The target was the sporulation protein YabP from an Oscillospiraceae bacterium.

Target sequence: MANEANRNHLHELRLENREKLTVNSVQEVESFDENTVALLTDQGLLVIRGENLQLKSLSPEGGQVCVNGVIHSIDYEEARKAGGFLKRLFG

Starting minibinder: SLFAENKYGIRVSRRFGMLILNRLERKGAKTFEEIRETFRELLEKMGQDDEVVFEMIMERLKELFLQQ

Modelled complex:
Amino acid sequence: MANEANRNHLHELRLENREKLTVNSVQEVESFDENTVALLTDQGLLVIRGENLQLKSLSPEGGQVCVNGVIHSIDYEEARKAGGFLKRLFG
Amino acid sequence: SLFAENKYGIRVSRRFGMLILNRLERKGAKTFEEIRETFRELLEKMGQDDEVVFEMIMERLKELFLQQ
Repeated sequence: MANEANRNHLHELRLENREKLTVNSVQEVESFDENTVALLTDQGLLVIRGENLQLKSLSPEGGQVCVNGVIHSIDYEEARKAGGFLKRLFG
Repeated sequence: SLFAENKYGIRVSRRFGMLILNRLERKGAKTFEEIRETFRELLEKMGQDDEVVFEMIMERLKELFLQQ
């Protein structure tokens, strides 16, 4: 049996030095700019705030991304708030 | 009709794609090539240089552009 295949279903975050956040189980990019990255994950909407944020794809077929920059906060938000949040980013 | 060849494994949401597309069109981009060029300039100004991310977004924008 493949234990690593089972572990690939877990939603995990890895934060290194507040400069690099690796996120798996990402379904969609809901929004991003240099101050905010919003990612829909298996565990909900993940909102990363910071400065000079850049989004990198680490494993395209595996739903894994990396957010580089200066990270100030990492929050999970409810879907209803996410709708209002996304409007503010562009409007 | 299927996303069987999800080349990037991650999607850009339709809402975000439409917001980007509408913004680029309001800035005067009329052809898809103009949309691509304008969006690349926007990302460069933001310091966003990952080519896979750029192409992932452009895939959604092309889909939405052709649906108009």

All structures and effects on binding described here were computed by a prediction model, not measured.

## Design 1: I57V

The swap I57V was predicted to impair binding severely. Ile57, in the binder's third helix, had rested against Phe32 on a target strand. Valine is one carbon smaller and may have loosened that contact, but the model could not place this variant reliably, so the cause remained uncertain. The starting design stayed the current lead.

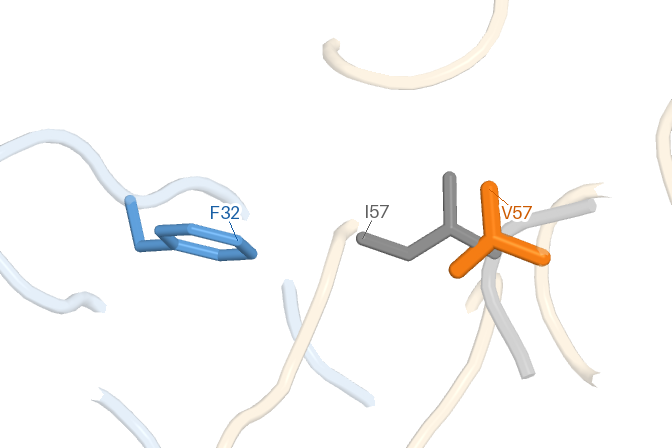
I57V beside target Phe32, with the old side chain in gray, the new one in orange and the target in blue. Throughout, dashed lines are the polar contacts of just the one model drawn; the text goes by what most predictions agree on, which may be fewer bonds.

## Design 2: R11I and S13E

Together, R11I and S13E greatly impaired predicted binding. Both positions sat in a binder loop that paired with a target strand through backbone hydrogen bonds, Arg11 to target Gln27 and Val29, and Ser13 to Val29. Ser13 also touched target Glu30, so a glutamate there may have brought like charges together. No dependable complex emerged, and neither swap could be blamed alone.

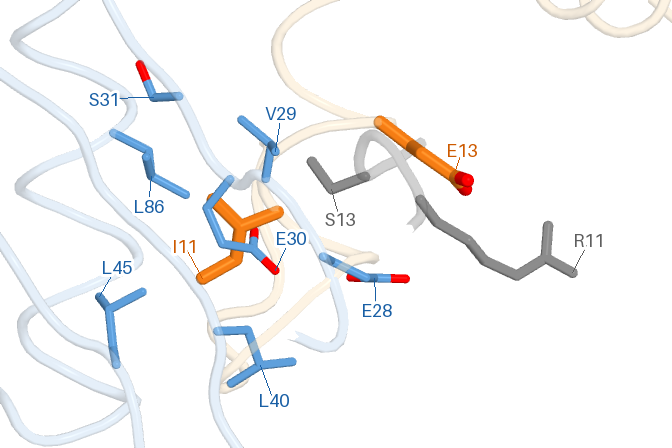
R11I and S13E near the target stretch from Glu28 to Ser31.

## Design 3: S13L and L19D

Pairing S13L with L19D was predicted to impair binding badly, leaving the binder without a well-defined position. Leucine put a larger, greasy group where Ser13 had met the target's acidic Glu30. Aspartate put a charge where Leu19, in the binder's first helix, had met the ring of target Phe90. Either mismatch could have been costly.

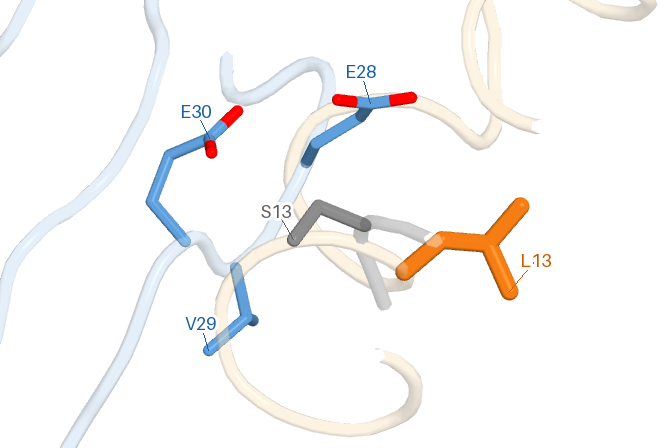
S13L alongside target Glu28, Val29 and Glu30.

## Design 4: R11N and V53Y

With R11N and V53Y, predicted binding fell sharply. Val53, in the binder's third helix, had nestled among target Phe32, Leu55 and Lys56, where a tyrosine ring may not have fitted. Asparagine at binder position 11 could also have disturbed the backbone pairing. The modelled complex was too uncertain to distinguish these possibilities.

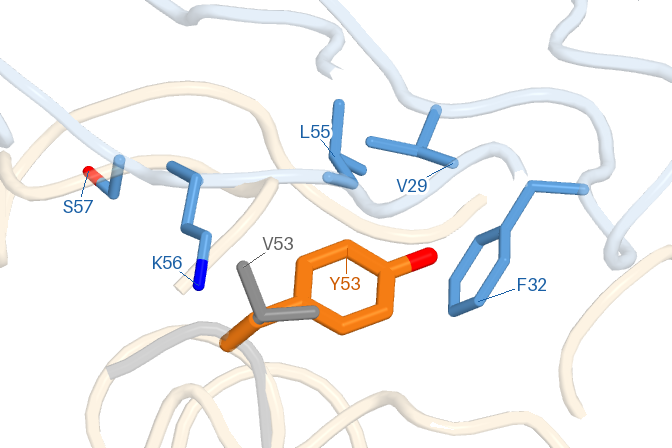
V53Y among target Val29, Phe32, Leu55, Lys56 and Ser57.

## Design 5: L43V

On its own, L43V was predicted to impair binding. Leu43 had reached from the binder's second helix to target Phe32, whereas the shorter valine made no consistent target contact. Binder Met46 also lost touch with target Asp33, although binder Phe16 gained a contact with target Val29. Position 43 apparently needed enough length to reach the target's ring.

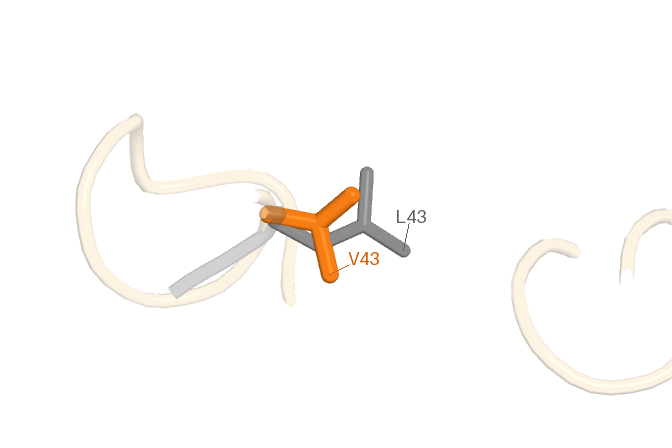
L43V, with no target residue near enough to be drawn.

## Design 6: R11L and I57V

Combining R11L with I57V was predicted to improve binding greatly, and this design became the current lead. Binder Leu11 kept the backbone hydrogen bonds to target Gln27 and Val29, and binder Val57 still lay against target Phe32.

Since I57V alone had fared badly, R11L made the difference in this background, though the contacts did not reveal why. A swap's effect can depend heavily on the rest of the sequence.

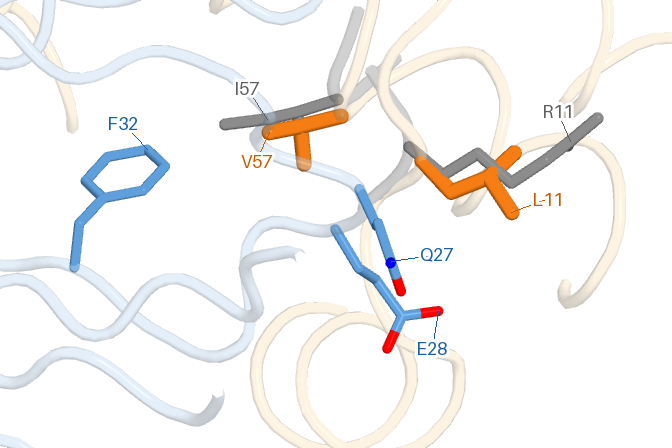
R11L and I57V with target Gln27, Glu28 and Phe32.

## Design 7: K62E

K62E left predicted binding essentially unchanged. Neither lysine nor glutamate at this site in the binder's third helix held a lasting contact with the target, which probably explained why reversing the charge mattered so little. The swap was not kept.

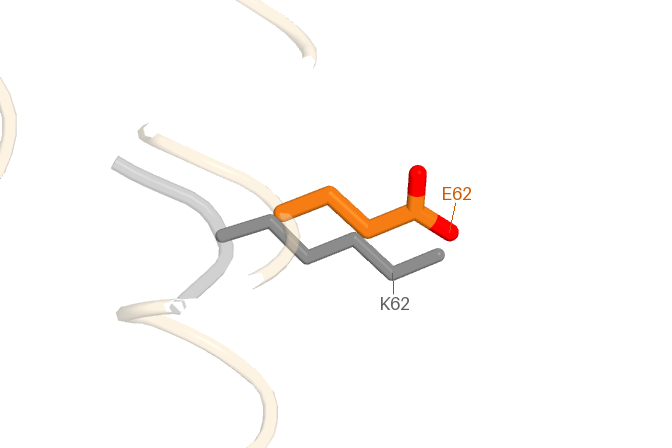
K62E, with no target residue close enough to show.

## Design 8: N6S and L19M

The swaps N6S and L19M were predicted to improve binding, and both entered the current lead. Binder position 6, in a loop, made no regular target contact before or after. Binder Leu19 had only grazed target Phe90 in the previous lead, while Met19 settled against it. Elsewhere, binder Val52 lost its contact with target Pro60.

Methionine's long, flexible side chain often sits well on aromatic rings. That made it a plausible source of the gain, but the swaps were not tested separately.

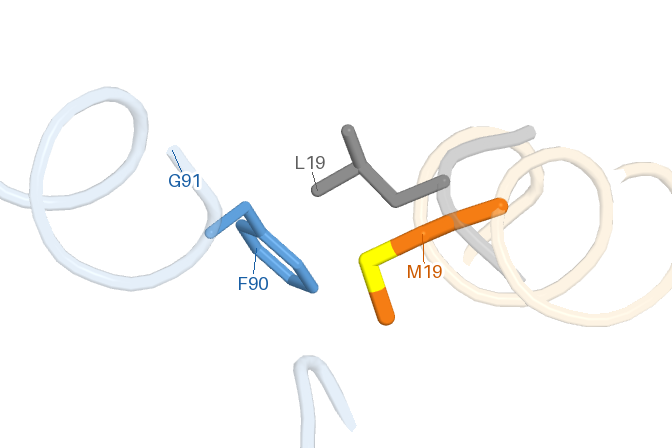
L19M next to target Phe90 and Gly91.

## Design 9: L11R and E25Q

Making L11R together with E25Q had no clear effect on predicted binding, so the current lead stood. The restored binder Arg11 kept its backbone pairing with target Val29 but lacked leucine's bond to target Gln27 and its contact with Glu28. Position 25, in the binder's first helix, engaged the target steadily in neither form. Despite its role in design 6, leucine at position 11 appeared dispensable in this setting.

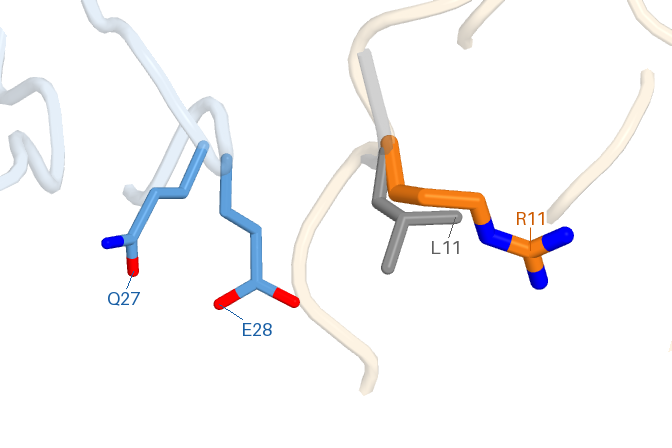
L11R beside target Gln27 and Glu28.

## Design 10: L43Y

L43Y was predicted to improve binding and joined the current lead. Like leucine, binder Tyr43 leaned on target Phe32. Nearby, binder Gln48 gained a hydrogen bond to the backbone of target Leu53 while losing its packing against Leu55, and binder Val53 picked up a contact with target Ser57.

Alongside the valine result, this suggested that position 43 rewarded reach and surface area, with an aromatic ring making a good partner for the target's phenylalanine.

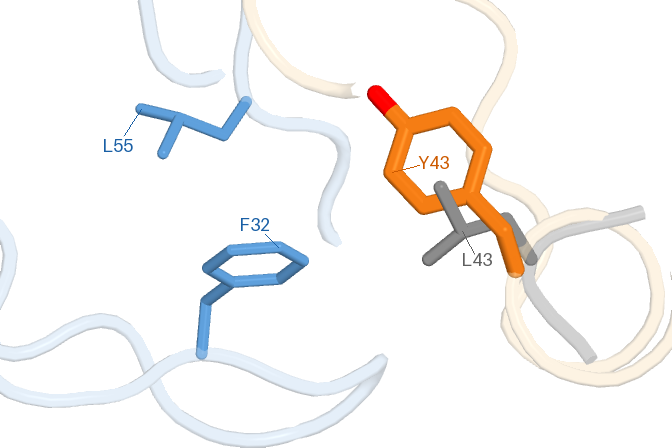
L43Y with target Phe32 and Leu55.

## Design 11: S13L and R15K

A large loss in predicted binding followed S13L and R15K, and the model found no convincing arrangement of the two proteins. In the current lead, Ser13 fitted against target Glu28 and Glu30 and hydrogen-bonded to the backbone of Val29 and Glu30. Arg15, in the binder's first helix, merely brushed target Leu86 and Lys87.

Suspicion fell on the bulky, nonpolar Leu13, which this design shared with design 3, although it was never tried alone.

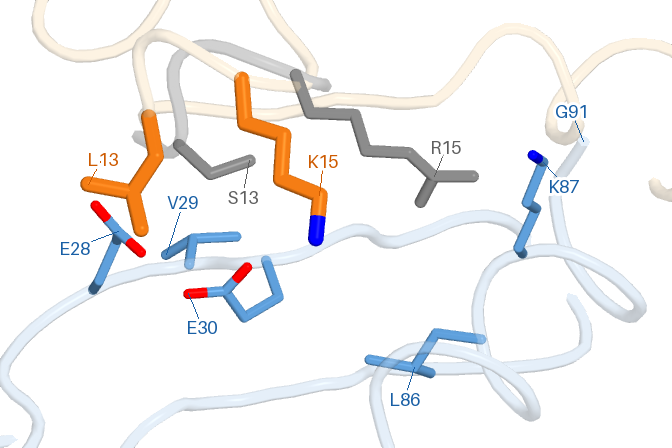
S13L and R15K with target Glu28, Val29, Glu30, Leu86 and Lys87.

## Design 12: F16P and M19F

F16P and M19F were jointly predicted to impair binding heavily. Phe16, in the binder's first helix, had covered target Glu30, Ser31 and Phe32. Proline removed that broad ring and may also have strained the helix, while a rigid phenylalanine at binder position 19 may have suited target Phe90 less well than methionine. Without a trustworthy complex, both explanations remained guesses.

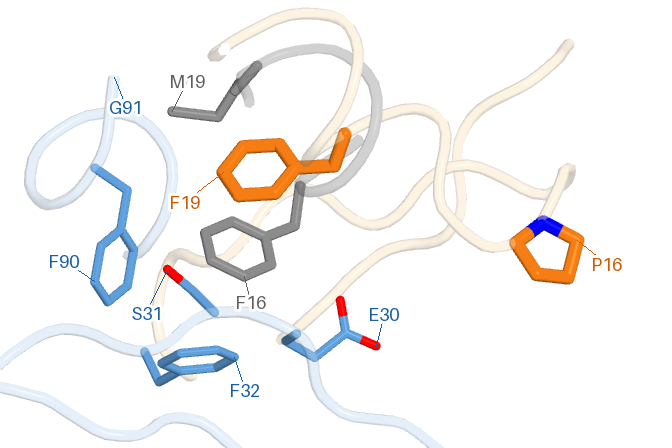
F16P and M19F with target Glu30, Ser31, Phe32 and Phe90.

## Design 13: S13N

Predicted binding held about level with S13N. Binder Asn13 preserved the backbone pairing with target Val29, and it both touched and hydrogen-bonded to target Glu28 and Glu30. A compact, neutral hydrogen-bond donor thus seemed acceptable between these acids. It offered no clear advantage, however, and the current lead kept serine.

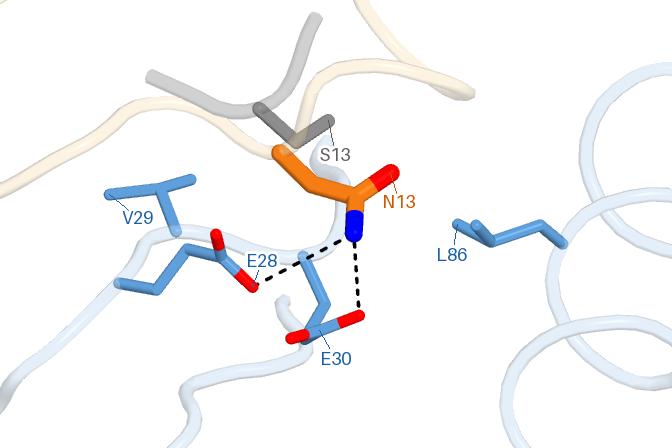
S13N among target Glu28, Val29, Glu30 and Leu86.

## Design 14: L11G and M46L

The model predicted that L11G with M46L would impair binding. Binder Gly11 still paired with target Val29 but lost the bond to Gln27 and the contact with Glu28, perhaps because glycine is flexible and has no side chain to pack. In the binder's second helix, Met46 had lain across target Phe32 and Asp33, whereas the branched Leu46 only skimmed target Glu34 and Leu53.

Either loss could have mattered, and a new hydrogen bond from binder Ser13 to target Glu30 evidently did not compensate.

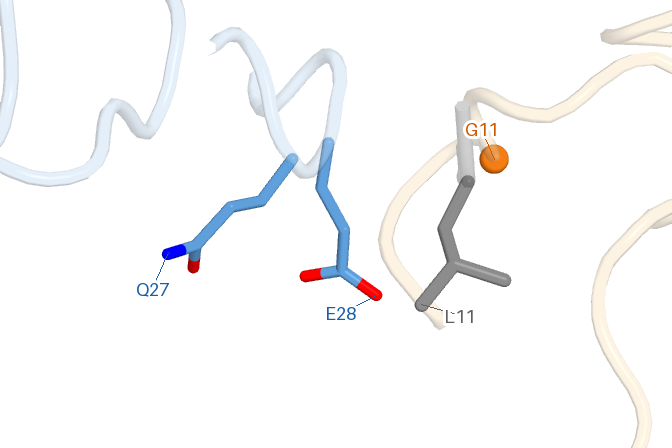
L11G next to target Gln27 and Glu28.

## Design 15: Y8F

Y8F made little difference to predicted binding and was not carried forward. Tyr8, in a binder loop, had made only glancing contact with target Pro60 and Glu61. Phe8 formed a backbone hydrogen bond with Glu61, and binder Met56 gained a contact with Pro60. Extra contacts did not automatically make a better design.

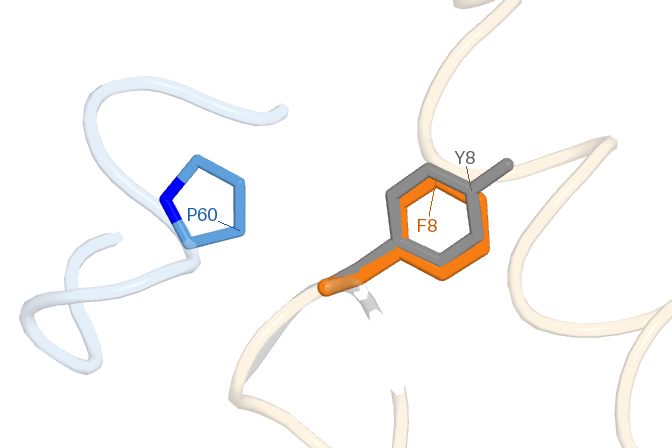
Y8F beside target Pro60.

## Design 16: I10H and R15I

Introducing I10H and R15I was predicted to impair binding strongly. Ile10, in the binder's pairing loop, had been tucked among target Val26, Glu28, Pro60 and Gly63, but histidine kept just a faint contact with Glu28. Its neighbor Leu11 also lost the backbone bond to target Gln27.

Binder Ile15 did pack against target Leu86, and binder Ser13 gained a hydrogen bond to target Glu30. The flatter, more polar histidine therefore looked like the likelier problem, though the pair could not prove it.

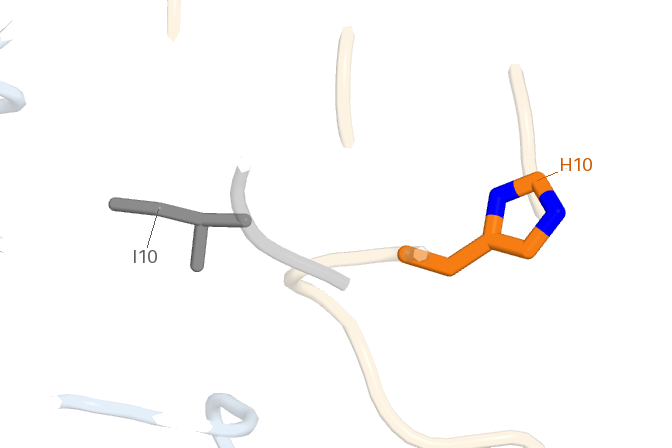
I10H, with no target residue within drawing range.

## Design 17: F16Y and M56L

F16Y plus M56L impaired predicted binding. Binder Tyr16 retained the contacts with target Glu30, Ser31 and Phe32 and added a hydrogen bond to the Phe32 backbone. In the binder's third helix, Leu56 lost methionine's light touch on target Val29. These small changes did not explain the decline, and neither swap was kept.

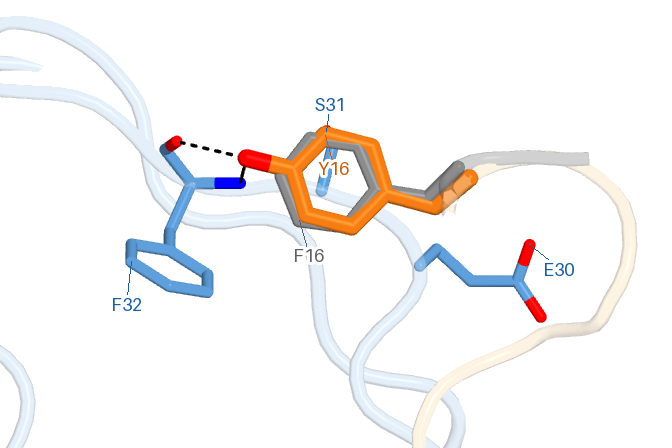
F16Y against target Glu30, Ser31 and Phe32.

## The best design and what YabP favored

Design 10 was the best overall. It carried N6S, R11L, L19M, L43Y and I57V, had a confidently modelled interface, and was predicted to bind far better than the start.

Final sequence: SLFAESKYGILVSRRFGMMILNRLERKGAKTFEEIRETFRELYEKMGQDDEVVFEMVMERLKELFLQQ

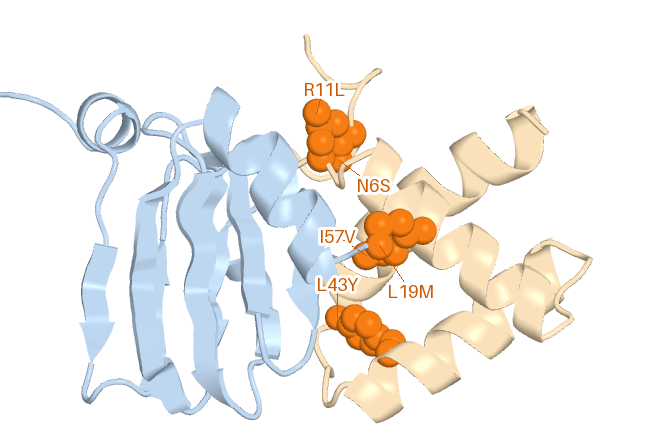
The final complex, with the target in pale blue, the binder in pale orange and the side chains that differ from the start as orange spheres.

The predictions favored a hydrophobic cluster around target Phe32, built from binder Phe16, Tyr43, Met46, Val53 and Val57. That meant aromatic rings at 16 and 43, a long flexible chain at 46 and compact aliphatic groups at 53 and 57, though valine at 57 depended on its background. Beside this cluster, the binder's loop from Gly47 to Asp50 supplied hydrogen bonds, with Asp49 forming a salt bridge to target Lys56.

They also favored backbone pairing along target Gln27 to Val29. On the binder, this went with a branched hydrophobic Ile10, leucine or sometimes arginine at 11, and a small polar serine or asparagine at 13. Binder Met19 added a flexible contact with target Phe90.

The clearest thing to avoid was shortening binder position 43. On the weaker evidence of paired swaps, the predictions also argued against histidine at 10, glycine at 11, leucine or glutamate at 13, proline at 16, aspartate at 19, leucine at 46 and a bulky ring at 53.